# Mutating a nanobody against a Spirochaetota ACT domain-containing protein

The target is an ACT domain-containing protein from Spirochaetota: MKNHALLTAFGADRVGIVDDLTSLILAARCNVEESRMSVLGGEFAVILLFSGDQTDVRRLLKELPGGAGALGLQVSLKETAPPQPDPAARPYLLATTSLDTPGIVHAVTSLLRKHRVNILDLETDTAPAPWTGAPMFHMRARLSVPGAVGQLREELAELETQSNLDIRLTPVIPDAAGE

The starting nanobody, numbered sequentially along its chain: QVQLVESGGGPVEAGGSLRLSCAASGRTFSRYSYAWFRQAPGKEREFLSVLPRSVDTASIADSVKGRFTMSRDPAKITVYLQMNGLKPEDTAVYYCAAFNPSRLGRGQTLEELADWGQGTQVTVSS

The predicted pose of the binder on its target:
């Protein structure tokens, strides 16, 4: 039976930082299960789930802060549960495009909360529109939607009209089953 | 693949020092991360240290921190383990491993991913 731990880390970005962090985990005989990594501004940040035998995981929990510090990373670690897909919920991708106006993220996430939708990840950026060059706001989120999606779609359509957003909600074929 | 040959082991008295060498061949030295492990009779291989390929500062296991250090010499294409203050419980076969962290595949073990040396025996007498 494998033990699991969550790692969060950040520090100044540089070439090779992911490889170096991975080297520490692999050498401890642990495996990276899932990760989300990003560079924002000049900073590297990661959220990472790793696993291994109980002894290896617990040793890495104790030793990794020092090793990661030598890489220029500050880390936090917590032992946690194995990945558990929720069979009652369906994965969806949400994408929005709009002019860059305040409150877009809040409006969308408030509607998702009303429908008890869990946001698994969310990213935003601003990019110039292809023809006009106007700053356009983009949001993309991976969602876990409980139950029927129909009412959520209707309310997203209302928000689309009220806030001049382009909203797309697309189901995802489950990675393990639909690959 | 890289070929690895450990050397520098042997008998030593408690409190003594040894420097293990791991000579690499066949591939660009800077492409790999390197690690040292040891295996005492009847036990699983124990992690000692890792030197990620992009830095010169090794991460050392708590069990040997303060006594063991790890380094590399690109000119000699060699990785070292300096062992000081040796104790009888340090008696083991010591192994060098080389691995490319960019080739990480889901489900692969270190044993599958890494190239391993043949090992060098260290025996610490009381």
């Amino acid at each position: 039976m494998k033990n699991h731990a969550l790692l969060t880390a950040f520090g100044a970005d540089r070439v090779g930082i992911v490889d170096d962090l991975t080297s520490l985990i692999l050498a401890a005989r642990c495996n990276v299960e899932e990760s989300r990594m990003s560079v924002l501004g000049g900073e590297f940040a990661v959220i990472l789930l790793f696993s291994g035998d109980q002894t290896d995981v617990r040793r890495l929990l104790k030793e990794l802060p020092g090793g990661a510090g030598a890489l220029g990373l500050q880390v936090s670690l917590k032992e946690t549960a194995p990945p558990q897909p929720d069979p009652a919920a369906r994965p969806y991708l949400l994408a929005t495009t709009s002019l860059d106006t305040p409150g877009i993220v809040h409006a969308v996430t408030s509607l998702l909360r009303k429908h008890r939708v869990n946001i698994l990840d969310l990213e935003t950026d601003t990019a110039p529109a292809p023809w006009t060059g106007a700053p356009m706001f983009h949001m993309r989120a991976r969602l876990s939607v409980p139950g029927a999606v129909g009412q959520l779609r209707e309310e997203l359509a209302e928000l689309e009209t009220q806030s001049n957003l382009d909203i797309r909600l697309t189901p995802v074929i489950p990675d393990a089953a639909g690959e | 693949q890289v070929q690895l040959v450990e050397s520098g082991g042997g008998p030593v008295e408690a409190g003594g020092s040894l420097r293990l060498s791991c000579a690499a061949s066949g591939r660009t030295f800077s492409r790999y991360s390197y690690a040292w492990f040891r295996q005492a009779p009847g036990k699983e291989r124990e992690f000692l240290s890792v030197l990620p390929r992009s830095v010169d500062t090794a991460s050392i296991a708590d069990s040997v921190k303060g006594r063991f250090t790890m380094s590399r010499d690109p000119a000699k294409i060699t990785v070292y383990l300096q062992m000081n203050g040796l104790k009888p419980e340090d008696t083991a076969v010591y192994y060098c491993a080389a691995f490319n962290p960019s080739r990480l595949g889901r489900g692969q073990t270190l044993e599958e991913l890494a190239d391993w040396g043949q090992g060098t025996q260290v025996t610490v007498s009381s």

All structures and binding outcomes here are computed predictions, not measurements.

## Mutant 1

We begin in the nanobody's CDR3 with phenylalanine 99 to glycine. Phe99 rests against Ser23 and Leu26 on a target helix. The modeled complex suggests much looser binding than for the starting design, which remains the incumbent. No reliable pose emerges. Removing the ring probably uncovers a hydrophobic patch, and glycine may also make the loop more flexible.

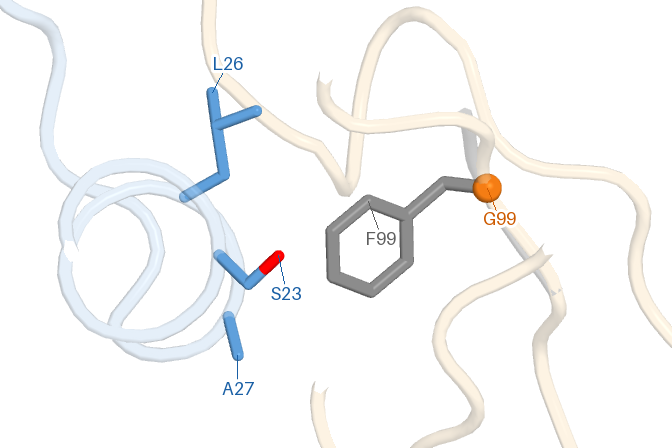
Phenylalanine 99 to glycine, overlaid on the incumbent's pose near target Ser23, Leu26 and Ala27, with the old side chain gray, the new orange and target residues blue. These views use one predicted model apiece and draw its polar contacts as dashes; the description keeps to bonds found in a majority of the models.

## Mutant 2

Next is proline 52 to leucine, in CDR2, where the proline sits against target Asp20, Ser23 and Leu24. Here the prediction is that binding drops steeply, so the incumbent stays. The mutant cannot be docked with confidence. Proline is compact and restrains the backbone, and leucine's greasiness presumably cannot replace those properties.

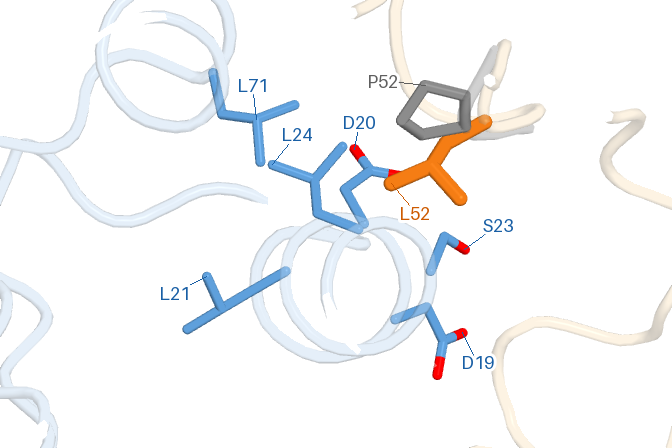
Proline 52 to leucine, overlaid near target Asp20, Ser23 and Leu24.

## Mutant 3

Consider serine 33 to asparagine in CDR1, serine 59 to glutamine in CDR2, and leucine 104 to tryptophan with glycine 107 to serine in CDR3. Ser33 hydrogen-bonds to target Ser23, and Leu104 contacts target Leu26 and Val32. Ser59 grazes the target's Leu24 and Gly67, and Gly107 its Asn31.

The set is predicted to hurt binding badly and is dropped. The model finds no convincing arrangement. Every replacement is larger, so crowding is plausible, but we cannot blame any one mutation.

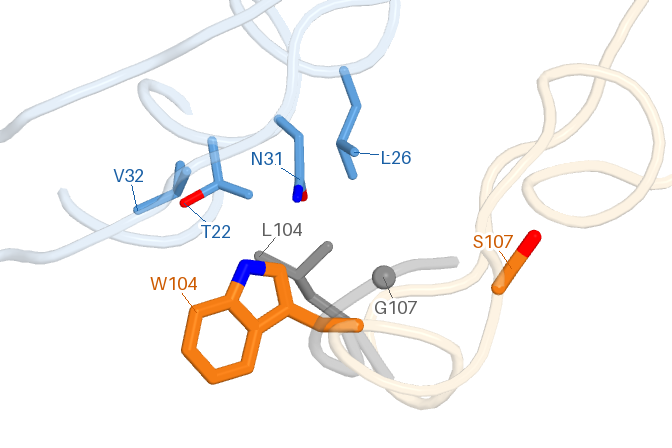
Leucine 104 to tryptophan and glycine 107 to serine, overlaid near target Leu26, Asn31 and Val32.

## Mutant 4

Glutamate 112 to lysine reverses a charge in CDR3, at a residue with no persistent target contact. Relative to the incumbent, the predicted association is stronger, and this mutant takes over. Lys112 makes no lasting contact either, so the contacts do not explain the gain. The target is acidic overall, and a more positive binder may suit it, but that is conjecture.

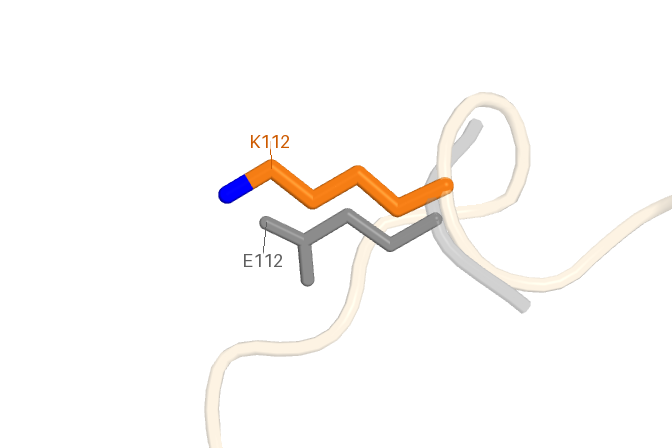
Glutamate 112 to lysine, with no target residue close enough to draw.

## Mutant 5

Proline 52 to asparagine puts a polar amide where the ring meets target Asp20, Ser23 and Leu24. Modeling suggests a far looser complex, and we keep the incumbent. There is no trustworthy pose. Asparagine could offer hydrogen bonds, but like leucine it gives up the ring, which may be what shapes CDR2 against the helix.

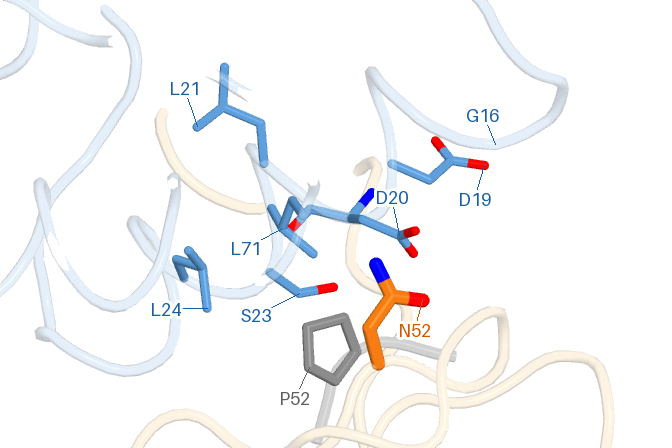
Proline 52 to asparagine, overlaid near target Asp20, Ser23 and Leu24.

## Mutant 6

Proline 52 to lysine brings a positive charge to the same site, beside target Asp20. The call is that predicted binding falls sharply, leaving the incumbent in place. Again the pose is unresolved. With hydrophobic, polar and charged replacements all faring alike, I infer that proline's size and backbone geometry are what count.

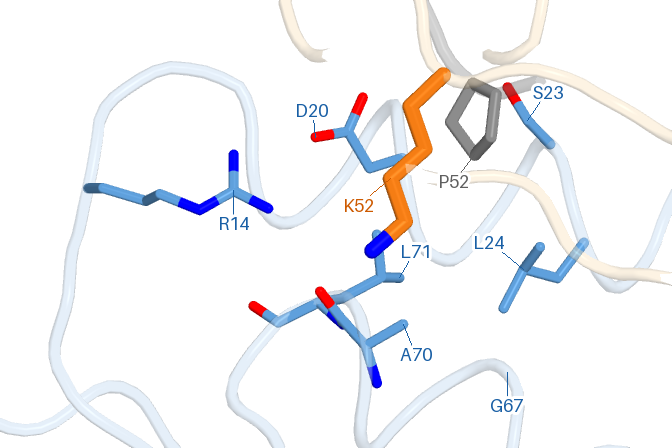
Proline 52 to lysine, overlaid near target Asp20, Ser23 and Leu24.

## Mutant 7

Now take a CDR3 set: phenylalanine 99 to isoleucine, arginine 106 to histidine, glutamate 111 to glutamine and leucine 113 to isoleucine. Phe99 lies on target Ser23 and Leu26, and Leu113 also meets Leu26. Arg106 now only brushes target Glu33, while Glu111 forms a salt bridge with target Arg29.

Together they are expected to harm binding severely, and none is kept. No dependable complex appears. Disturbed packing around Leu26 and the neutralized glutamate could both contribute, though their effects cannot be separated.

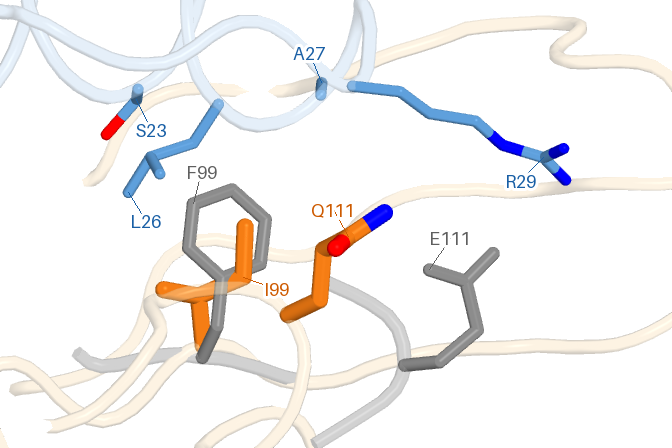
Phenylalanine 99 to isoleucine and glutamate 111 to glutamine, overlaid near target Ser23, Leu26 and Arg29.

## Mutant 8

This mutant combines valine 50 to asparagine, arginine 53 to phenylalanine and threonine 57 to leucine in CDR2 with proline 101 to leucine in CDR3. Val50 contacts target Leu24 and Ala27, and Thr57 target Ala70. Arg53 makes a salt bridge to target Asp19, and Pro101 nestles against that aspartate and Thr22.

Compared with the incumbent, the computed association is much weaker, so we discard the set. The model cannot settle on a pose. An amide facing hydrophobic residues and a phenyl ring facing a carboxylate both look mismatched, but neither is tested alone.

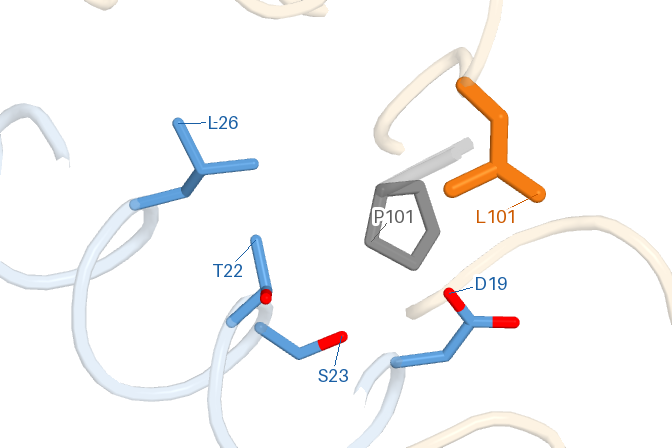
Proline 101 to leucine, overlaid near target Asp19, Thr22 and Ser23.

## Mutant 9

Here CDR3 receives proline 101 to asparagine, leucine 104 to threonine, arginine 106 to asparagine and glutamine 108 to valine. Pro101 touches target Asp19 and Thr22, and Leu104 currently lies against target Thr22 and Leu26. Arg106 and Gln108 skim the target's Glu33 and Asn31, respectively.

The modeling points to much looser binding, and the incumbent stands. No credible pose is found. Losing Pro101 is a feature shared with mutant 8, which makes it a suspect without isolating it.

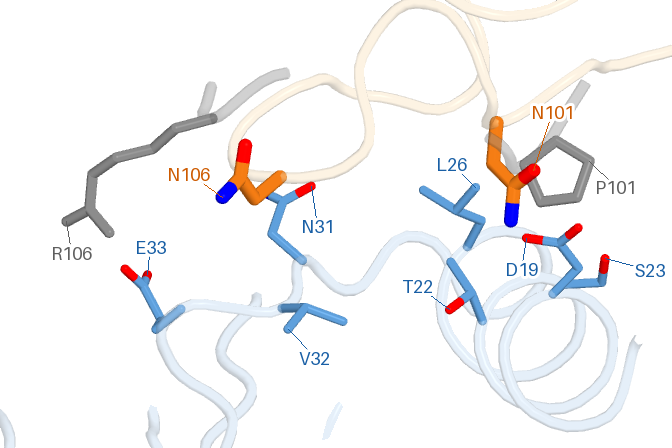
Proline 101 to asparagine and arginine 106 to asparagine, overlaid near target Asp19, Thr22 and Glu33.

## Mutant 10

Serine 102 to aspartate alters a CDR3 residue that hydrogen-bonds to target Asp19. Predicted binding is down by a wide margin, and the serine stays. The mutant's placement is uncertain, but the likely trouble is repulsion, since a hydrogen-bond donor has become a carboxylate beside another carboxylate.

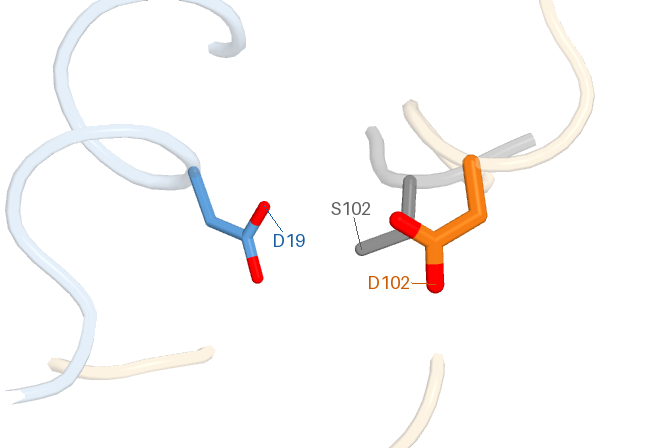
Serine 102 to aspartate, with target Asp19.

## Mutant 11

Let's turn to leucine 104 to asparagine, at the CDR3 residue lying against target Thr22 and Leu26. It is predicted to help binding, and the mutant becomes the incumbent, carrying Lys112 along. Asn104 keeps the Thr22 contact and gives up Leu26, while the nanobody's Pro101 gains packing on target Ser23. Shedding leucine may let the loop settle better against the helix.

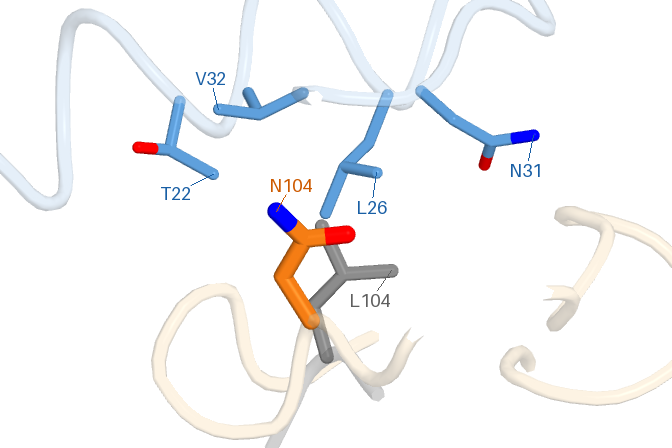
Leucine 104 to asparagine, with target Thr22, Leu26, Asn31 and Val32.

## Mutant 12

Proline 101 to leucine now comes alone, with the proline contacting target Asp19, Thr22 and Ser23. Against the incumbent, the modeled association weakens drastically, and Pro101 is retained. No firm pose results. Leucine probably crowds the helix and relaxes the loop's shape. This mutation could by itself account for mutant 8, although the background differs.

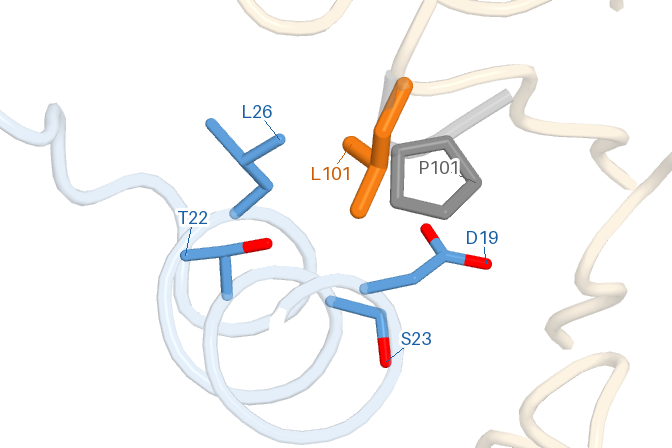
Proline 101 to leucine, with target Asp19, Thr22, Ser23 and Leu26.

## Mutant 13

Phenylalanine 99 to arginine replaces a ring that now covers target Ser23, Leu26 and Ala27. The calculation suggests far looser binding, so the incumbent is unchanged. The complex cannot be modeled reliably. Arginine would bring a charge onto a largely nonpolar patch. Taken with glycine, this suggests that the site needs a broad hydrophobic surface, which bulk alone does not supply.

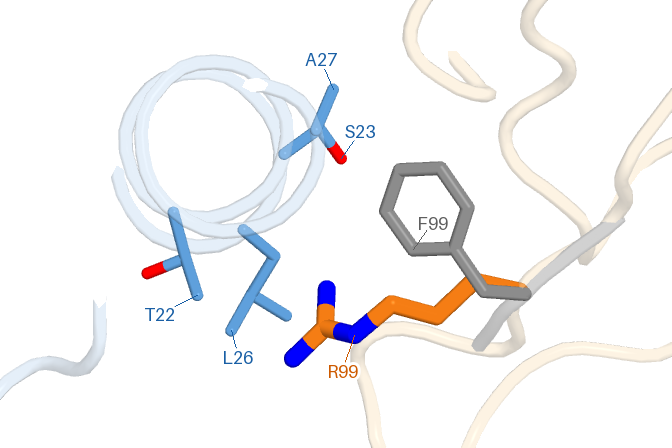
Phenylalanine 99 to arginine, overlaid near target Ser23, Leu26 and Ala27.

## Mutant 14

This CDR3 set is asparagine 100 to aspartate, asparagine 104 to alanine, arginine 106 to proline and threonine 109 to serine. Asn104 touches target Thr22, Arg106 just reaches target Glu33, and neither Asn100 nor Thr109 has a stable contact. The call is that predicted binding goes up, and the whole set passes into the new incumbent.

Ala104 packs against target Leu26 and Val32, Pro106 settles on Glu33, Ser109 grazes Asn31, and Asp100 still has no steady partner. The nanobody's Val50 picks up target Ser23. Meanwhile, Ser102 loses its hydrogen bond to target Asp19, Leu110 its packing on Ala27, and Glu111 its salt bridge to Arg29.

A smaller, stiffer loop may fit better along the target's strand, though no single mutation can take the credit. Since Ser102's bond proves dispensable here, repulsion remains the better reading of mutant 10.

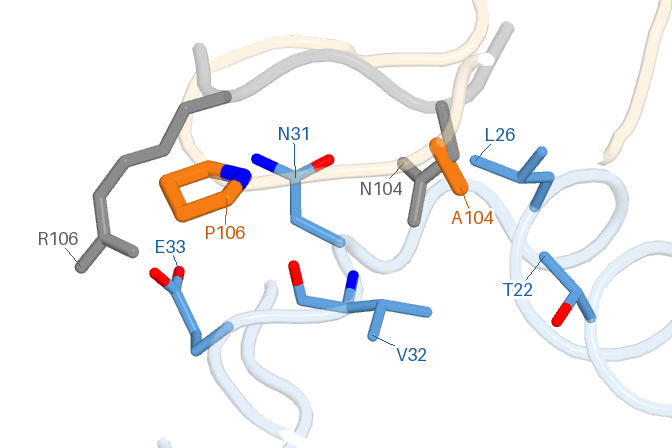
Asparagine 104 to alanine and arginine 106 to proline, with target Leu26, Val32 and Glu33.

## Mutant 15

Consider glutamine 108 to arginine, at a CDR3 residue that only brushes target Leu26 and Asn31. It leaves predicted binding about the same, so the incumbent keeps Gln108. Arg108 makes the same glancing contacts, and its charge apparently finds no partner at this edge of the interface.

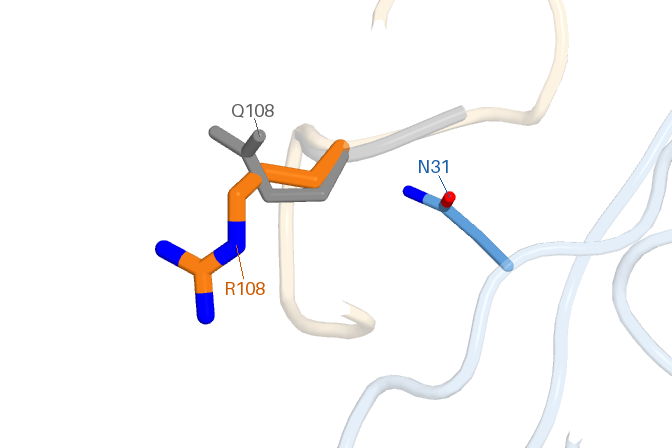
Glutamine 108 to arginine, with target Asn31.

## Mutant 16

Proline 101 to alanine trims the residue lying on target Asp19, Thr22 and Ser23. Relative to the incumbent, the predicted association is weaker, though less drastically than with leucine, and the proline stays.

Ala101 holds Thr22 and Ser23 but loses Asp19. The nanobody's Val50, Arg53 and Pro106 lose packing on target Ser23, Asp19 and Glu33, respectively. In return, its Pro52 and Thr57 gain target Leu24 and Ala70, and Glu111 recovers the bridge to Arg29. Alanine seems small enough to fit, but without the ring the interface appears to shift unfavorably.

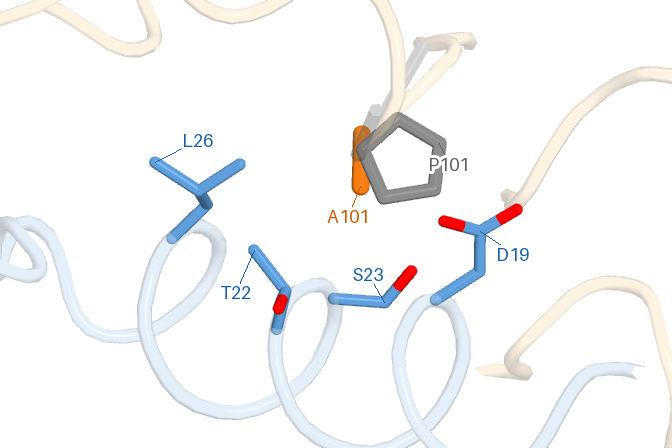
Proline 101 to alanine, with target Asp19, Thr22, Ser23 and Leu26.

## Mutant 17

Here we have alanine 35 to valine in CDR1, serine 54 to alanine in CDR2, and serine 109 to tryptophan with leucine 110 to arginine in CDR3. Ser54 hydrogen-bonds to target Asp20 through both side chain and backbone. The others make light contact: Ala35 with target Ala27, Ser109 with Asn31, and Leu110 with Leu26, Ala27 and Arg29.

The model suggests much looser binding, and the incumbent holds. No pose is well supported. The missing hydroxyl, added bulk or a positive charge near target Arg29 could each be responsible.

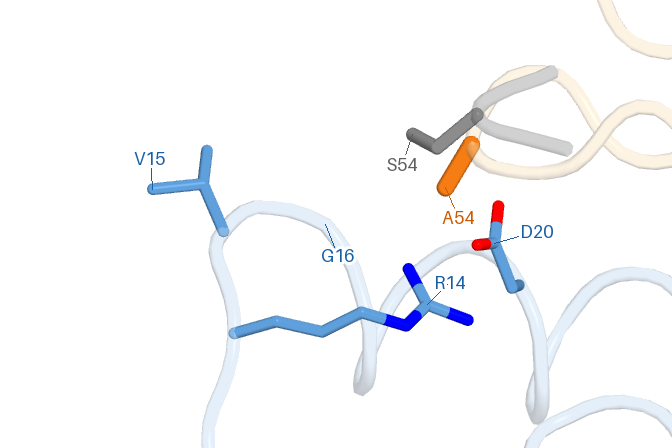
Serine 54 to alanine, overlaid near target Arg14, Gly16 and Asp20.

## What this target wants

The best design is mutant 14, which differs from the start by Asp100, Ala104, Pro106, Ser109 and Lys112. It is predicted to bind far better than the starting nanobody, with moderate confidence in the modeled interface.

Its sequence: QVQLVESGGGPVEAGGSLRLSCAASGRTFSRYSYAWFRQAPGKEREFLSVLPRSVDTASIADSVKGRFTMSRDPAKITVYLQMNGLKPEDTAVYYCAAFDPSRAGPGQSLEKLADWGQGTQVTVSS

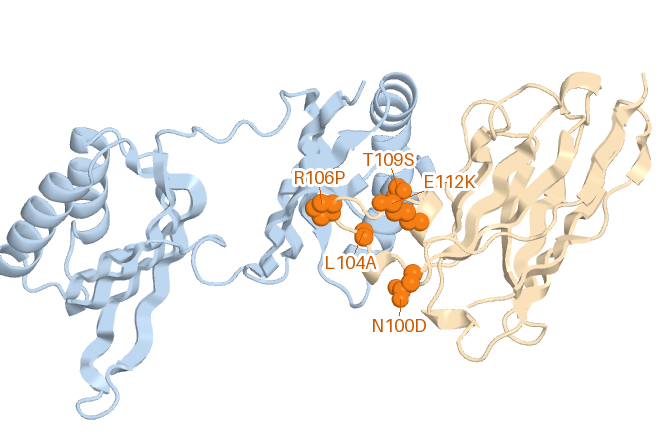
The final complex, with the target pale blue, the nanobody pale orange and side chains that differ from the start as orange spheres.

The predictions favor a close fit along the target helix from Asp19 to Ala27. The clearest preferences in the nanobody are for compact, rigid prolines at 52 and 101 and a hydrophobic ring at 99. Its Val50, Phe47 and Leu113 extend the nonpolar packing, while Ser33 hydrogen-bonds to target Ser23. The target's Asp19 and Asp20 are met by a positive Arg53 and a hydrogen-bonding Ser54. These supporting roles rest on modeled contacts, as none was mutated alone.

The room for improvement lies in CDR3. The predictions favor asparagine over leucine at 104 and lysine over glutamate at 112. They also favor Ala104 and Pro106 against target Leu26, Val32 and Glu33, at least in company with Asp100 and Ser109.

They argue against replacing Pro52 or Pro101, removing or charging the side chain at 99, and placing an acid at 102 beside target Asp19. Nor is every salt bridge worth defending, since the best predicted binder does without the starting design's bridges to target Arg29 and Glu33.